# Designing an antibody Fv against HupF

The target is hydrogenase assembly protein HupF from Desulfobulbaceae.

Target sequence: MCLAIPLQVRDLKYEEEGAEPSVAVVAGAGISKEIRLDMVDRLPEPGEYVIVHAGFAIHTLSAEEAEQNLGLLRAMAESLAKAGQLPEILPE

Starting heavy chain (HC) and light chain (LC), each numbered sequentially: VH: EVQLQESGAELMKPGASVKISCKATGYNFKILNIEWIKQRPGHSLEWIGEINNFLAEEYYNEKVKGKVTFTADASSNTAYMQLSSLTSEDSAVYYCARFTKYFDYWGQGTTLTVSS VL: DIELTQSPATLSVTPGDSVSLSCRASQSVRKYLHWYQQKSHESPRLLIKYISELESGIPSRFSGSGSGTDFTLSINSVETEDFGVYFCQQRSHSRTTFGGGTKLDIK

Predicted complex (target, then binder):
Amino acid sequence: MCLAIPLQVRDLKYEEEGAEPSVAVVAGAGISKEIRLDMVDRLPEPGEYVIVHAGFAIHTLSAEEAEQNLGLLRAMAESLAKAGQLPEILPE
Amino acid sequence: EVQLQESGAELMKPGASVKISCKATGYNFKILNIEWIKQRPGHSLEWIGEINNFLAEEYYNEKVKGKVTFTADASSNTAYMQLSSLTSEDSAVYYCARFTKYFDYWGQGTTLTVSS
Amino acid sequence: DIELTQSPATLSVTPGDSVSLSCRASQSVRKYLHWYQQKSHESPRLLIKYISELESGIPSRFSGSGSGTDFTLSINSVETEDFGVYFCQQRSHSRTTFGGGTKLDIK
Repeated sequence: MCLAIPLQVRDLKYEEEGAEPSVAVVAGAGISKEIRLDMVDRLPEPGEYVIVHAGFAIHTLSAEEAEQNLGLLRAMAESLAKAGQLPEILPE
Repeated sequence: EVQLQESGAELMKPGASVKISCKATGYNFKILNIEWIKQRPGHSLEWIGEINNFLAEEYYNEKVKGKVTFTADASSNTAYMQLSSLTSEDSAVYYCARFTKYFDYWGQGTTLTVSS
Repeated sequence: DIELTQSPATLSVTPGDSVSLSCRASQSVRKYLHWYQQKSHESPRLLIKYISELESGIPSRFSGSGSGTDFTLSINSVETEDFGVYFCQQRSHSRTTFGGGTKLDIK
């Protein structure tokens, strides 16, 4: 089972020669990390959410979409936690 | 209809602590950040920080280090800001606001007066 | 922190005048520059988002322009309900800042 955890975009980092961001600073579950944007379906804005896999954002979510997605992921994480398999970075 | 309702005005003595509430209705409180903003009389708006209670993340302006604590109660859709060790510099109107990508809804403001 | 400098601090006008208010950033905030209006004894309200997009319900006499570090709020033919204080705000980074405000007063 591939568990996708939405994290909130806090900042965007830009390369000086390009106008588009290449890295997002994301936060969730008490951690902050840099995520690459090379593979994302659309570039996120600060405050939006991203689905992260292997250090890459793969999908951008609006707040409304993240609400729906977080509800599903939270239910799955609770089921996995009862089985002892919960990733520690999944938000409540 | 989105609404942010703050707690009432407070008159406090120096050295005390106060807790201001911001109750949200009309949207899903859990995933949107609540922002806290200070405005002293005759001064501009000053960002204090924000809380996302679903991700359990709080972010504070460095200027309020040790002064301010954010909490939230998802069951009552209410965010709280606690101010400690009050001084006259803390006398201000305190707003909560909802962050989507900008501050689209604001509470009515809580006036705090710290008087010796 | 990104400093936002608004000018003038106060602008006295007669209803019907057209005005422009300046907001300058200490470094680029790209498109993440927003304007708020605060009338006497009221909370701020969102007026313009992303430099030039009017919030729903805001009269078309308001407009915004600019880019990067230099931004302008314009009011074409000021009405009596427009008097108050105008703030620019940036959220290009996780640390929000506001300008010092421009007070629009009746002459």

All structures and binding effects here are model predictions, not experimental findings.

## Design 1

Problem: Does swapping HC asparagine 52 to phenylalanine leave binding intact?

Solution: No, it severely impairs predicted binding. HC Asn52 hydrogen-bonds to target Tyr49, which a phenyl ring cannot do. The variant has no reliable modelled pose, so a need for a small polar residue is only an inference. The swap is dropped.

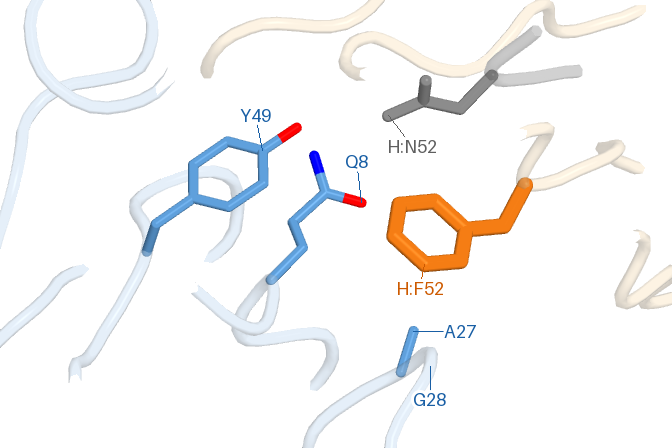
HC asparagine 52 to phenylalanine, with the old side chain gray, the new one orange, and target Gln8, Ala27, Gly28 and Tyr49 blue. Only one of the repeated predictions is pictured each time, with dashes for its possible hydrogen bonds; a bond that most other predictions lack is treated as absent in the text.

## Design 2

Problem: Does swapping LC histidine 93 to threonine and LC threonine 96 to histidine sacrifice binding strength?

Solution: No, predicted strength is preserved. Either residue at LC position 93 only grazes target Asp11, and neither at LC position 96 makes a lasting contact. With no clear gain, the pair is not kept.

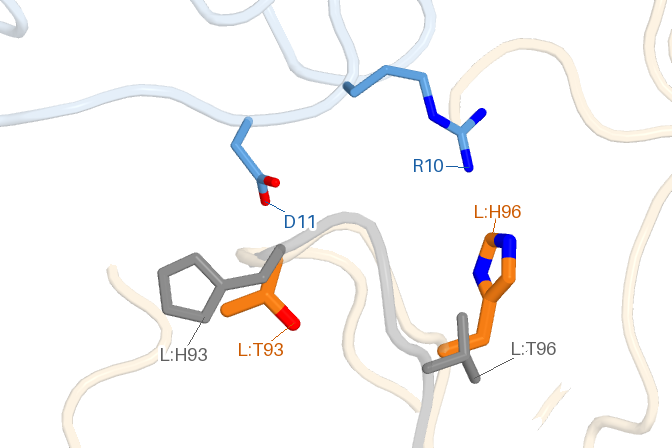
LC histidine 93 to threonine and threonine 96 to histidine, with target Arg10 and Asp11.

## Design 3

Problem: Quick check on HC phenylalanine 99 to glutamine: gain, loss, or wash?

Solution: A predicted loss. The original ring rests on target Gly47, and glycine's exposed backbone may suit a flat partner. The variant cannot be placed with confidence, so its contacts are unknown. HC Phe99 stays.

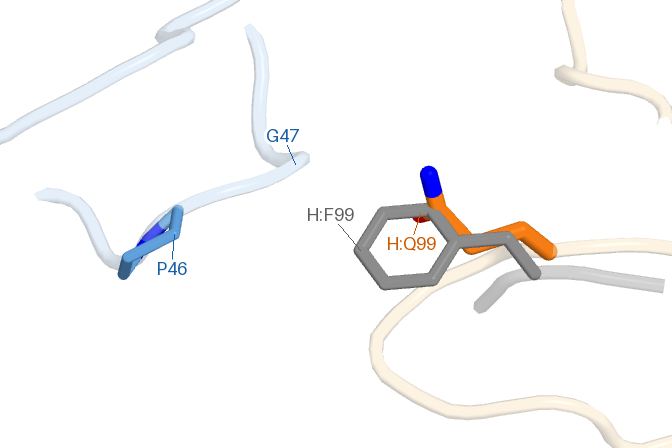
HC phenylalanine 99 to glutamine, with target Pro46 and Gly47.

## Design 4

Problem: Does swapping LC serine 92 to arginine leave binding intact?

Solution: Yes, predicted binding is essentially untouched. Both residues merely brush target Asp11. Elsewhere, target Glu45 loses bonds to HC Lys101 and LC Tyr50, while LC Tyr32 and LC His93 gain hydrogen bonds that may compensate. The swap is not kept.

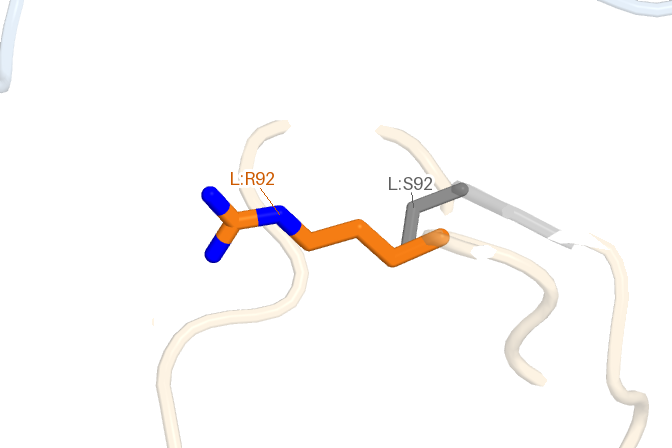
LC serine 92 to arginine, with no target residue near enough to draw.

## Design 5

Problem: Does swapping HC lysine 101 to tyrosine sacrifice binding strength?

Solution: Yes, predicted strength is sacrificed. The lysine forms salt bridges with target Glu45 and Glu48. Tyrosine still lies against Glu48 but lacks the positive charge this acidic patch seems to prefer. The lysine stays.

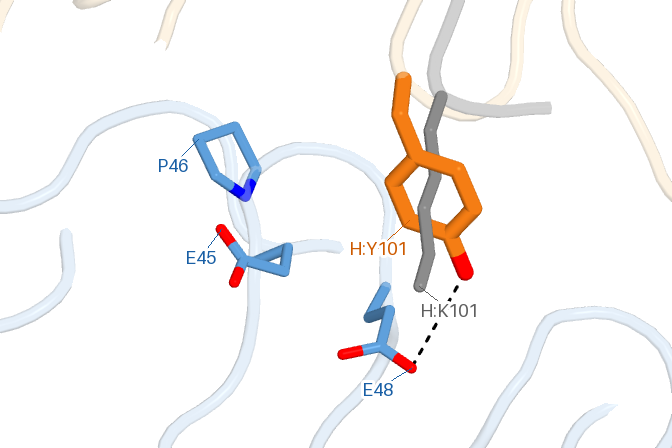
HC lysine 101 to tyrosine, with target Glu45, Pro46 and Glu48.

## Design 6

Problem: Is HC phenylalanine 54 to tryptophan a gain, a loss, or a wash?

Solution: A predicted wash. The larger ring keeps the contact with target Leu70 and also reaches Ile5 and Pro91, while HC Ile31 leaves target Ala63. Touching more residues does not necessarily help, and the swap is set aside.

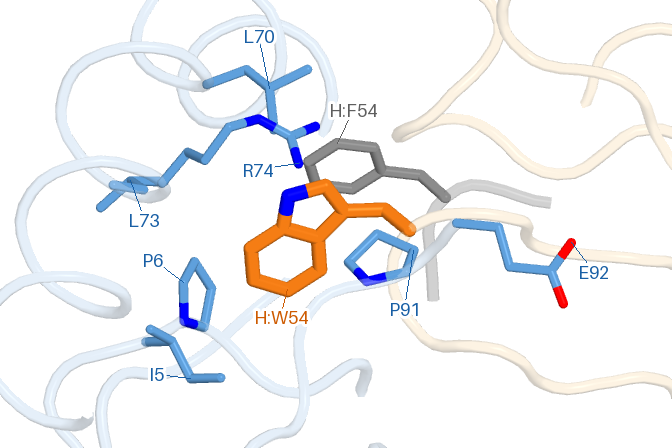
HC phenylalanine 54 to tryptophan, with target residues including Ile5, Leu70 and Pro91.

## Design 7

Problem: Does swapping HC asparagine 52 to proline and LC serine 94 to glycine leave binding intact?

Solution: No, it impairs predicted binding. Proline gives up the hydrogen bond to target Tyr49. Glycine keeps the backbone hydrogen bond with target Arg10 but loses the packing there and the bond to Asp11. Either swap could be responsible, and both are dropped.

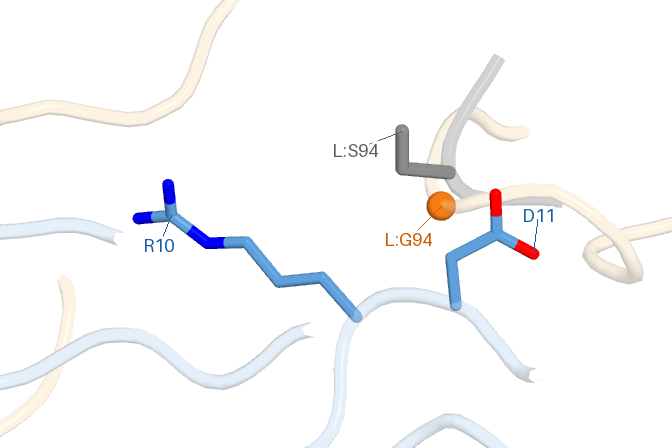
LC serine 94 to glycine, with target Arg10 and Asp11.

## Design 8

Problem: Does swapping LC serine 94 to arginine sacrifice binding strength?

Solution: Yes, computed strength falls. A hydrogen bond to target Asp11 survives, but the packing and backbone pairing with Arg10 vanish. HC Glu57 also loses contacts with target Gly28 and Ala29. A long, positive side chain probably fits poorly beside Arg10, and the serine stays.

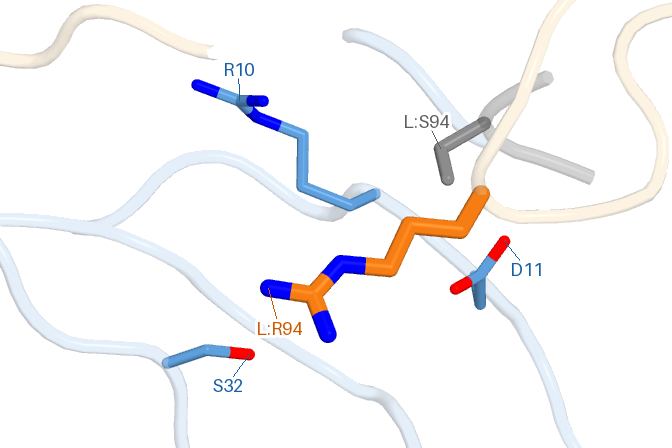
LC serine 94 to arginine, with target Arg10, Asp11 and Ser32.

## Design 9

Problem: Quick check on HC glutamate 57 to isoleucine plus LC serine 94 to arginine: gain, loss, or wash?

Solution: A predicted loss. Isoleucine touches target Ala27 but cannot replace glutamate's hydrogen bonds to the backbone of Ala29 and Gly30. LC Arg94 rests against target Arg10 and Asp11 without the serine's backbone bonds. Because that swap hurts alone, the isoleucine's share is unclear. Neither is kept.

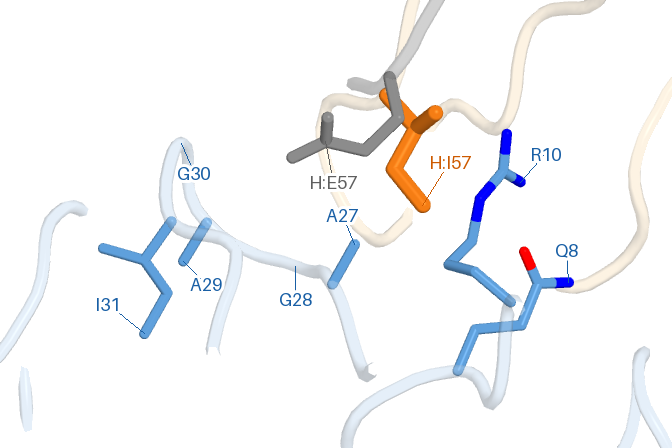
HC glutamate 57 to isoleucine, with target residues including Ala27, Gly28, Ala29 and Gly30.

## Design 10

Problem: Does swapping HC tyrosine 59 to glutamine leave binding intact?

Solution: No, modelled binding weakens. Tyrosine lies against target Arg10, whereas glutamine hardly reaches it. Aromatic rings pair well with arginine's flat, charged end, which may be what is missing here. The tyrosine stays.

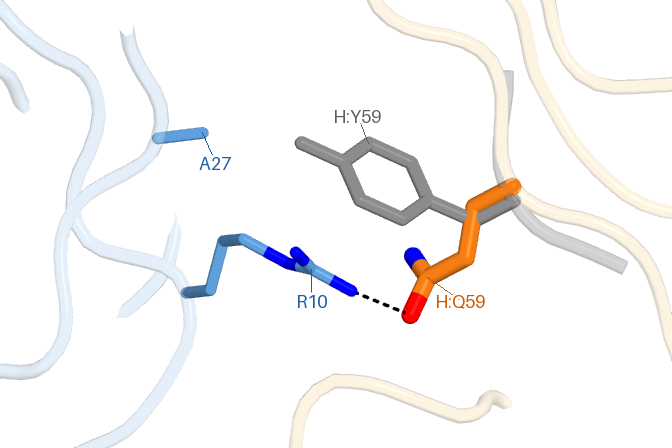
HC tyrosine 59 to glutamine, with target Arg10 and Ala27.

## Design 11

Problem: Does swapping HC asparagine 28 to serine and LC serine 94 to arginine sacrifice binding strength?

Solution: Yes, predicted strength drops. The shorter HC Ser28 loses the hydrogen bond to target Glu67 and only skims it. LC Arg94 puts its positive charge beside target Arg10 and again lacks the backbone pairing. The arginine alone could explain the result, and both swaps are discarded.

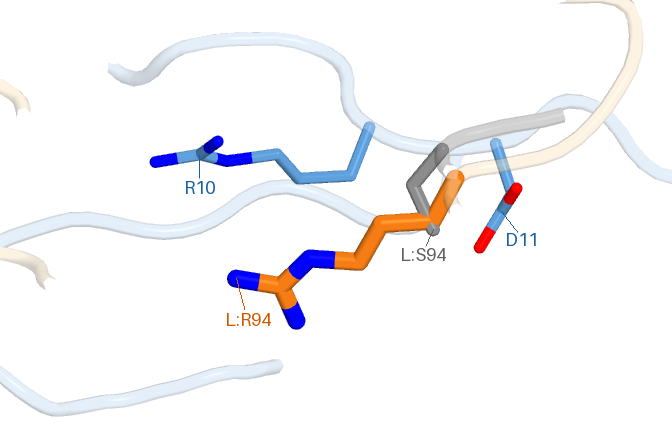
LC serine 94 to arginine, with target Arg10 and Asp11.

## Design 12

Problem: Is HC asparagine 52 to lysine a gain, a loss, or a wash?

Solution: A predicted loss. The binder adopts a different pose, where lysine forms a salt bridge with target Asp41, contacts His59 and Leu61, and hydrogen-bonds to the Thr60 backbone. These apparently do not make up for the original arrangement around target Tyr49. The asparagine stays.

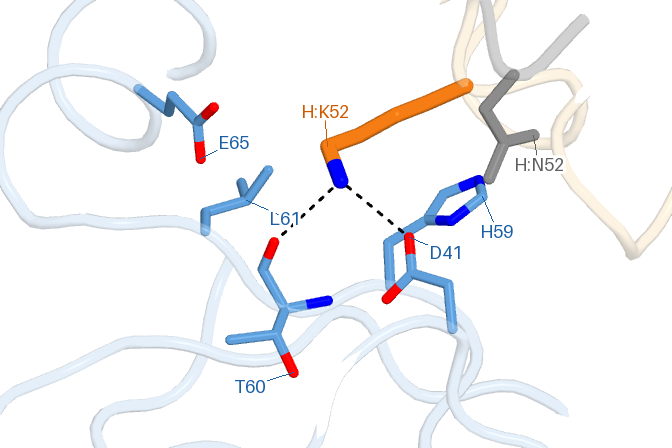
HC asparagine 52 to lysine, with the old binder overlaid on the new pose beside target Asp41, His59, Thr60 and Leu61.

## Design 13

Problem: Does swapping HC tyrosine 59 to arginine leave binding intact?

Solution: No, it impairs predicted binding. Arginine still contacts target Arg10, but brings like charges together. Since neutral glutamine also does worse here, the missing ring is the likely common cause, perhaps compounded by repulsion. The swap is dropped.

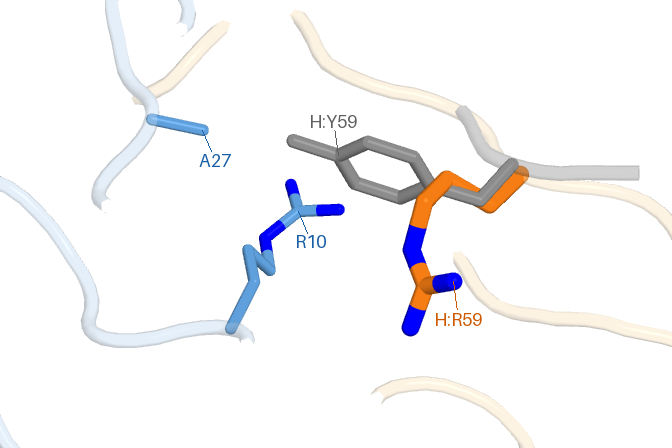
HC tyrosine 59 to arginine, with target Arg10 and Ala27.

## Design 14

Problem: Does swapping HC tyrosine 59 to arginine and LC serine 94 to tyrosine sacrifice binding strength?

Solution: Yes, modelled strength is sacrificed. Both new residues touch target Arg10, but it now faces a like charge and loses both its backbone bond to LC position 94 and its salt bridge with HC Glu50. A ring supplied by the other chain does not rescue the HC swap. Neither is kept.

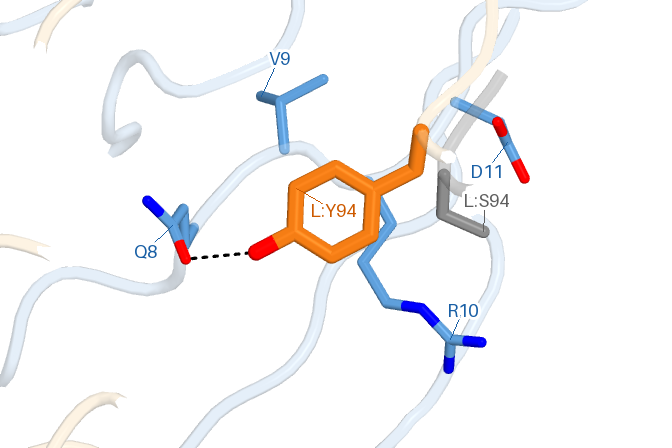
LC serine 94 to tyrosine, with target Gln8, Val9, Arg10 and Asp11.

## Design 15

Problem: Quick check on HC leucine 32 to phenylalanine plus LC histidine 93 to asparagine: gain, loss, or wash?

Solution: A predicted gain. Leucine only grazes target Ala63, while phenylalanine settles against both Ala63 and Glu64 on the helix. Asparagine likewise turns a glancing touch on target Asp11 into close packing. A snugger fit at either site could explain the gain, so neither swap gets sole credit. This becomes the best design so far.

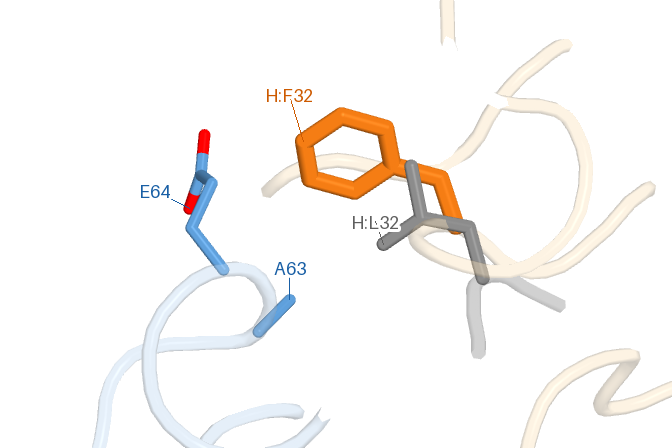
HC leucine 32 to phenylalanine, with target Ala63 and Glu64.

## Design 16

Problem: Does swapping HC leucine 55 to valine leave binding intact?

Solution: Yes, predicted binding is about level with the best design so far. Valine keeps the contact with target Tyr49, meets Leu7, Gln8 and Gly28, and pairs its backbone with that of Ala29. Neighbouring HC Phe54 loses some helix contacts. Either aliphatic residue seems adequate, and the leucine stays.

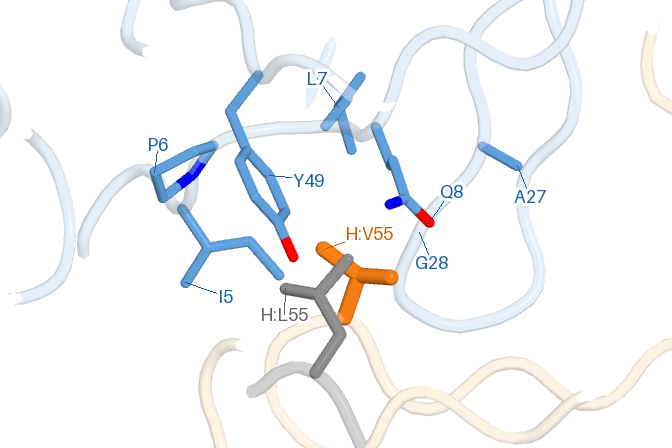
HC leucine 55 to valine, with target residues including Leu7, Gln8, Gly28 and Tyr49.

## Design 17

Problem: Does swapping LC arginine 30 to histidine sacrifice binding strength?

Solution: No, predicted strength improves. Arginine touches target Tyr14 and Gly18 and hydrogen-bonds to the backbone of Glu16 and Ala19. Histidine keeps only the Tyr14 contact. A compact ring may suit that tyrosine, but the contacts do not explain the gain. The swap joins the best design so far.

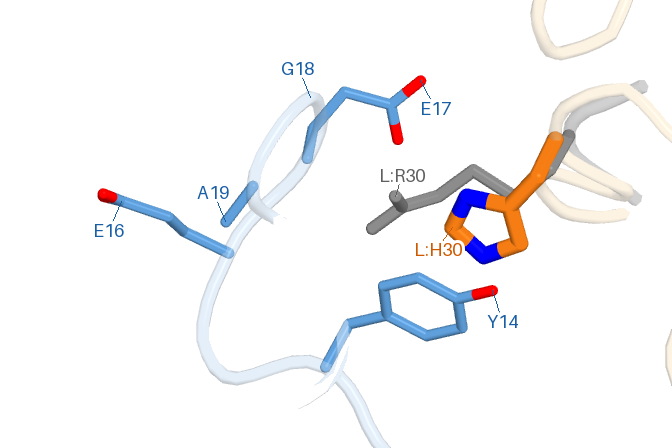
LC arginine 30 to histidine, with target Tyr14, Glu16, Glu17, Gly18 and Ala19.

## Design 18

Problem: Is HC asparagine 28 to phenylalanine a gain, a loss, or a wash?

Solution: A predicted gain. In the best design so far, this asparagine only brushes target Glu67. Phenylalanine lies against Glu67 and Leu73 and adds a backbone hydrogen bond to Glu67. HC Ile31 also trades target Glu64 and Glu67 for Tyr49 and Leu73. Better burial of nonpolar surface is a plausible reason, and the swap is kept.

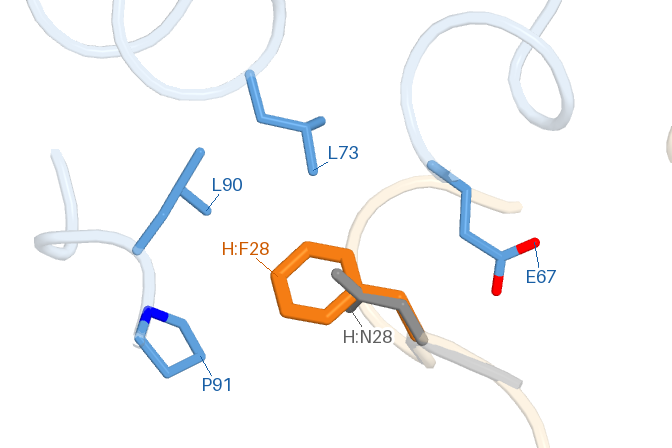
HC asparagine 28 to phenylalanine, with the old binder overlaid on the new pose beside target Glu67, Leu73, Leu90 and Pro91.

## The final design

Design 18 is the best overall and is predicted to bind far better than the start. It carries HC asparagine 28 to phenylalanine, HC leucine 32 to phenylalanine, LC arginine 30 to histidine and LC histidine 93 to asparagine.

Final sequences: VH: EVQLQESGAELMKPGASVKISCKATGYFFKIFNIEWIKQRPGHSLEWIGEINNFLAEEYYNEKVKGKVTFTADASSNTAYMQLSSLTSEDSAVYYCARFTKYFDYWGQGTTLTVSS VL: DIELTQSPATLSVTPGDSVSLSCRASQSVHKYLHWYQQKSHESPRLLIKYISELESGIPSRFSGSGSGTDFTLSINSVETEDFGVYFCQQRSNSRTTFGGGTKLDIK

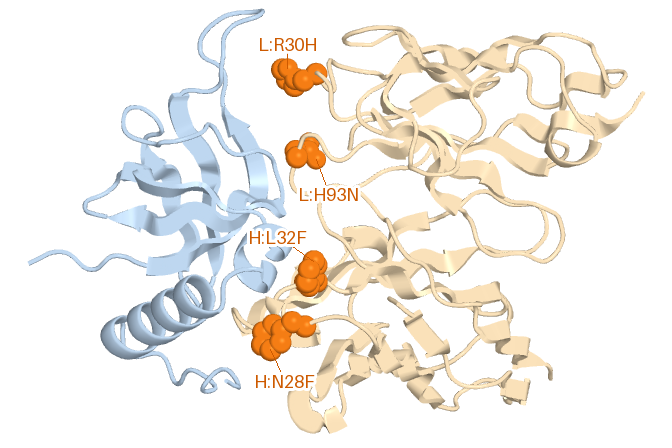
The final complex, with the target pale blue, the binder pale orange and the changed side chains as orange spheres.

## What HupF wants from a binder

On the target's helices, the predictions favor aromatic and nonpolar side chains. HC Phe28, Ile31 and Phe32 together cover target Ala63, Glu64, Glu67 and Leu73, though the benefit of HC Phe32 is not separated from that of LC Asn93. HC Phe54 reaches target Met76, Ala77 and Leu80.

On the strands, they favor a more exact fit. The small, polar HC Asn52 hydrogen-bonds to target Gln8 and Tyr49. Target Arg10 is held by an acid at HC Glu50, a ring at HC Tyr59 and the backbone of the small LC Ser94, while HC Glu57 bonds to the neighbouring target loop.

Elsewhere, they favor a ring at HC position 99 over target Gly47, lysine at HC position 101 beside target Glu45 and Glu48, and histidine rather than arginine at LC position 30 against target Tyr14.

The predictions argue against replacing HC Asn52, removing the rings of HC Tyr59 or Phe99, losing the charge of HC Lys101, or placing arginine beside target Arg10 at HC position 59 or LC position 94.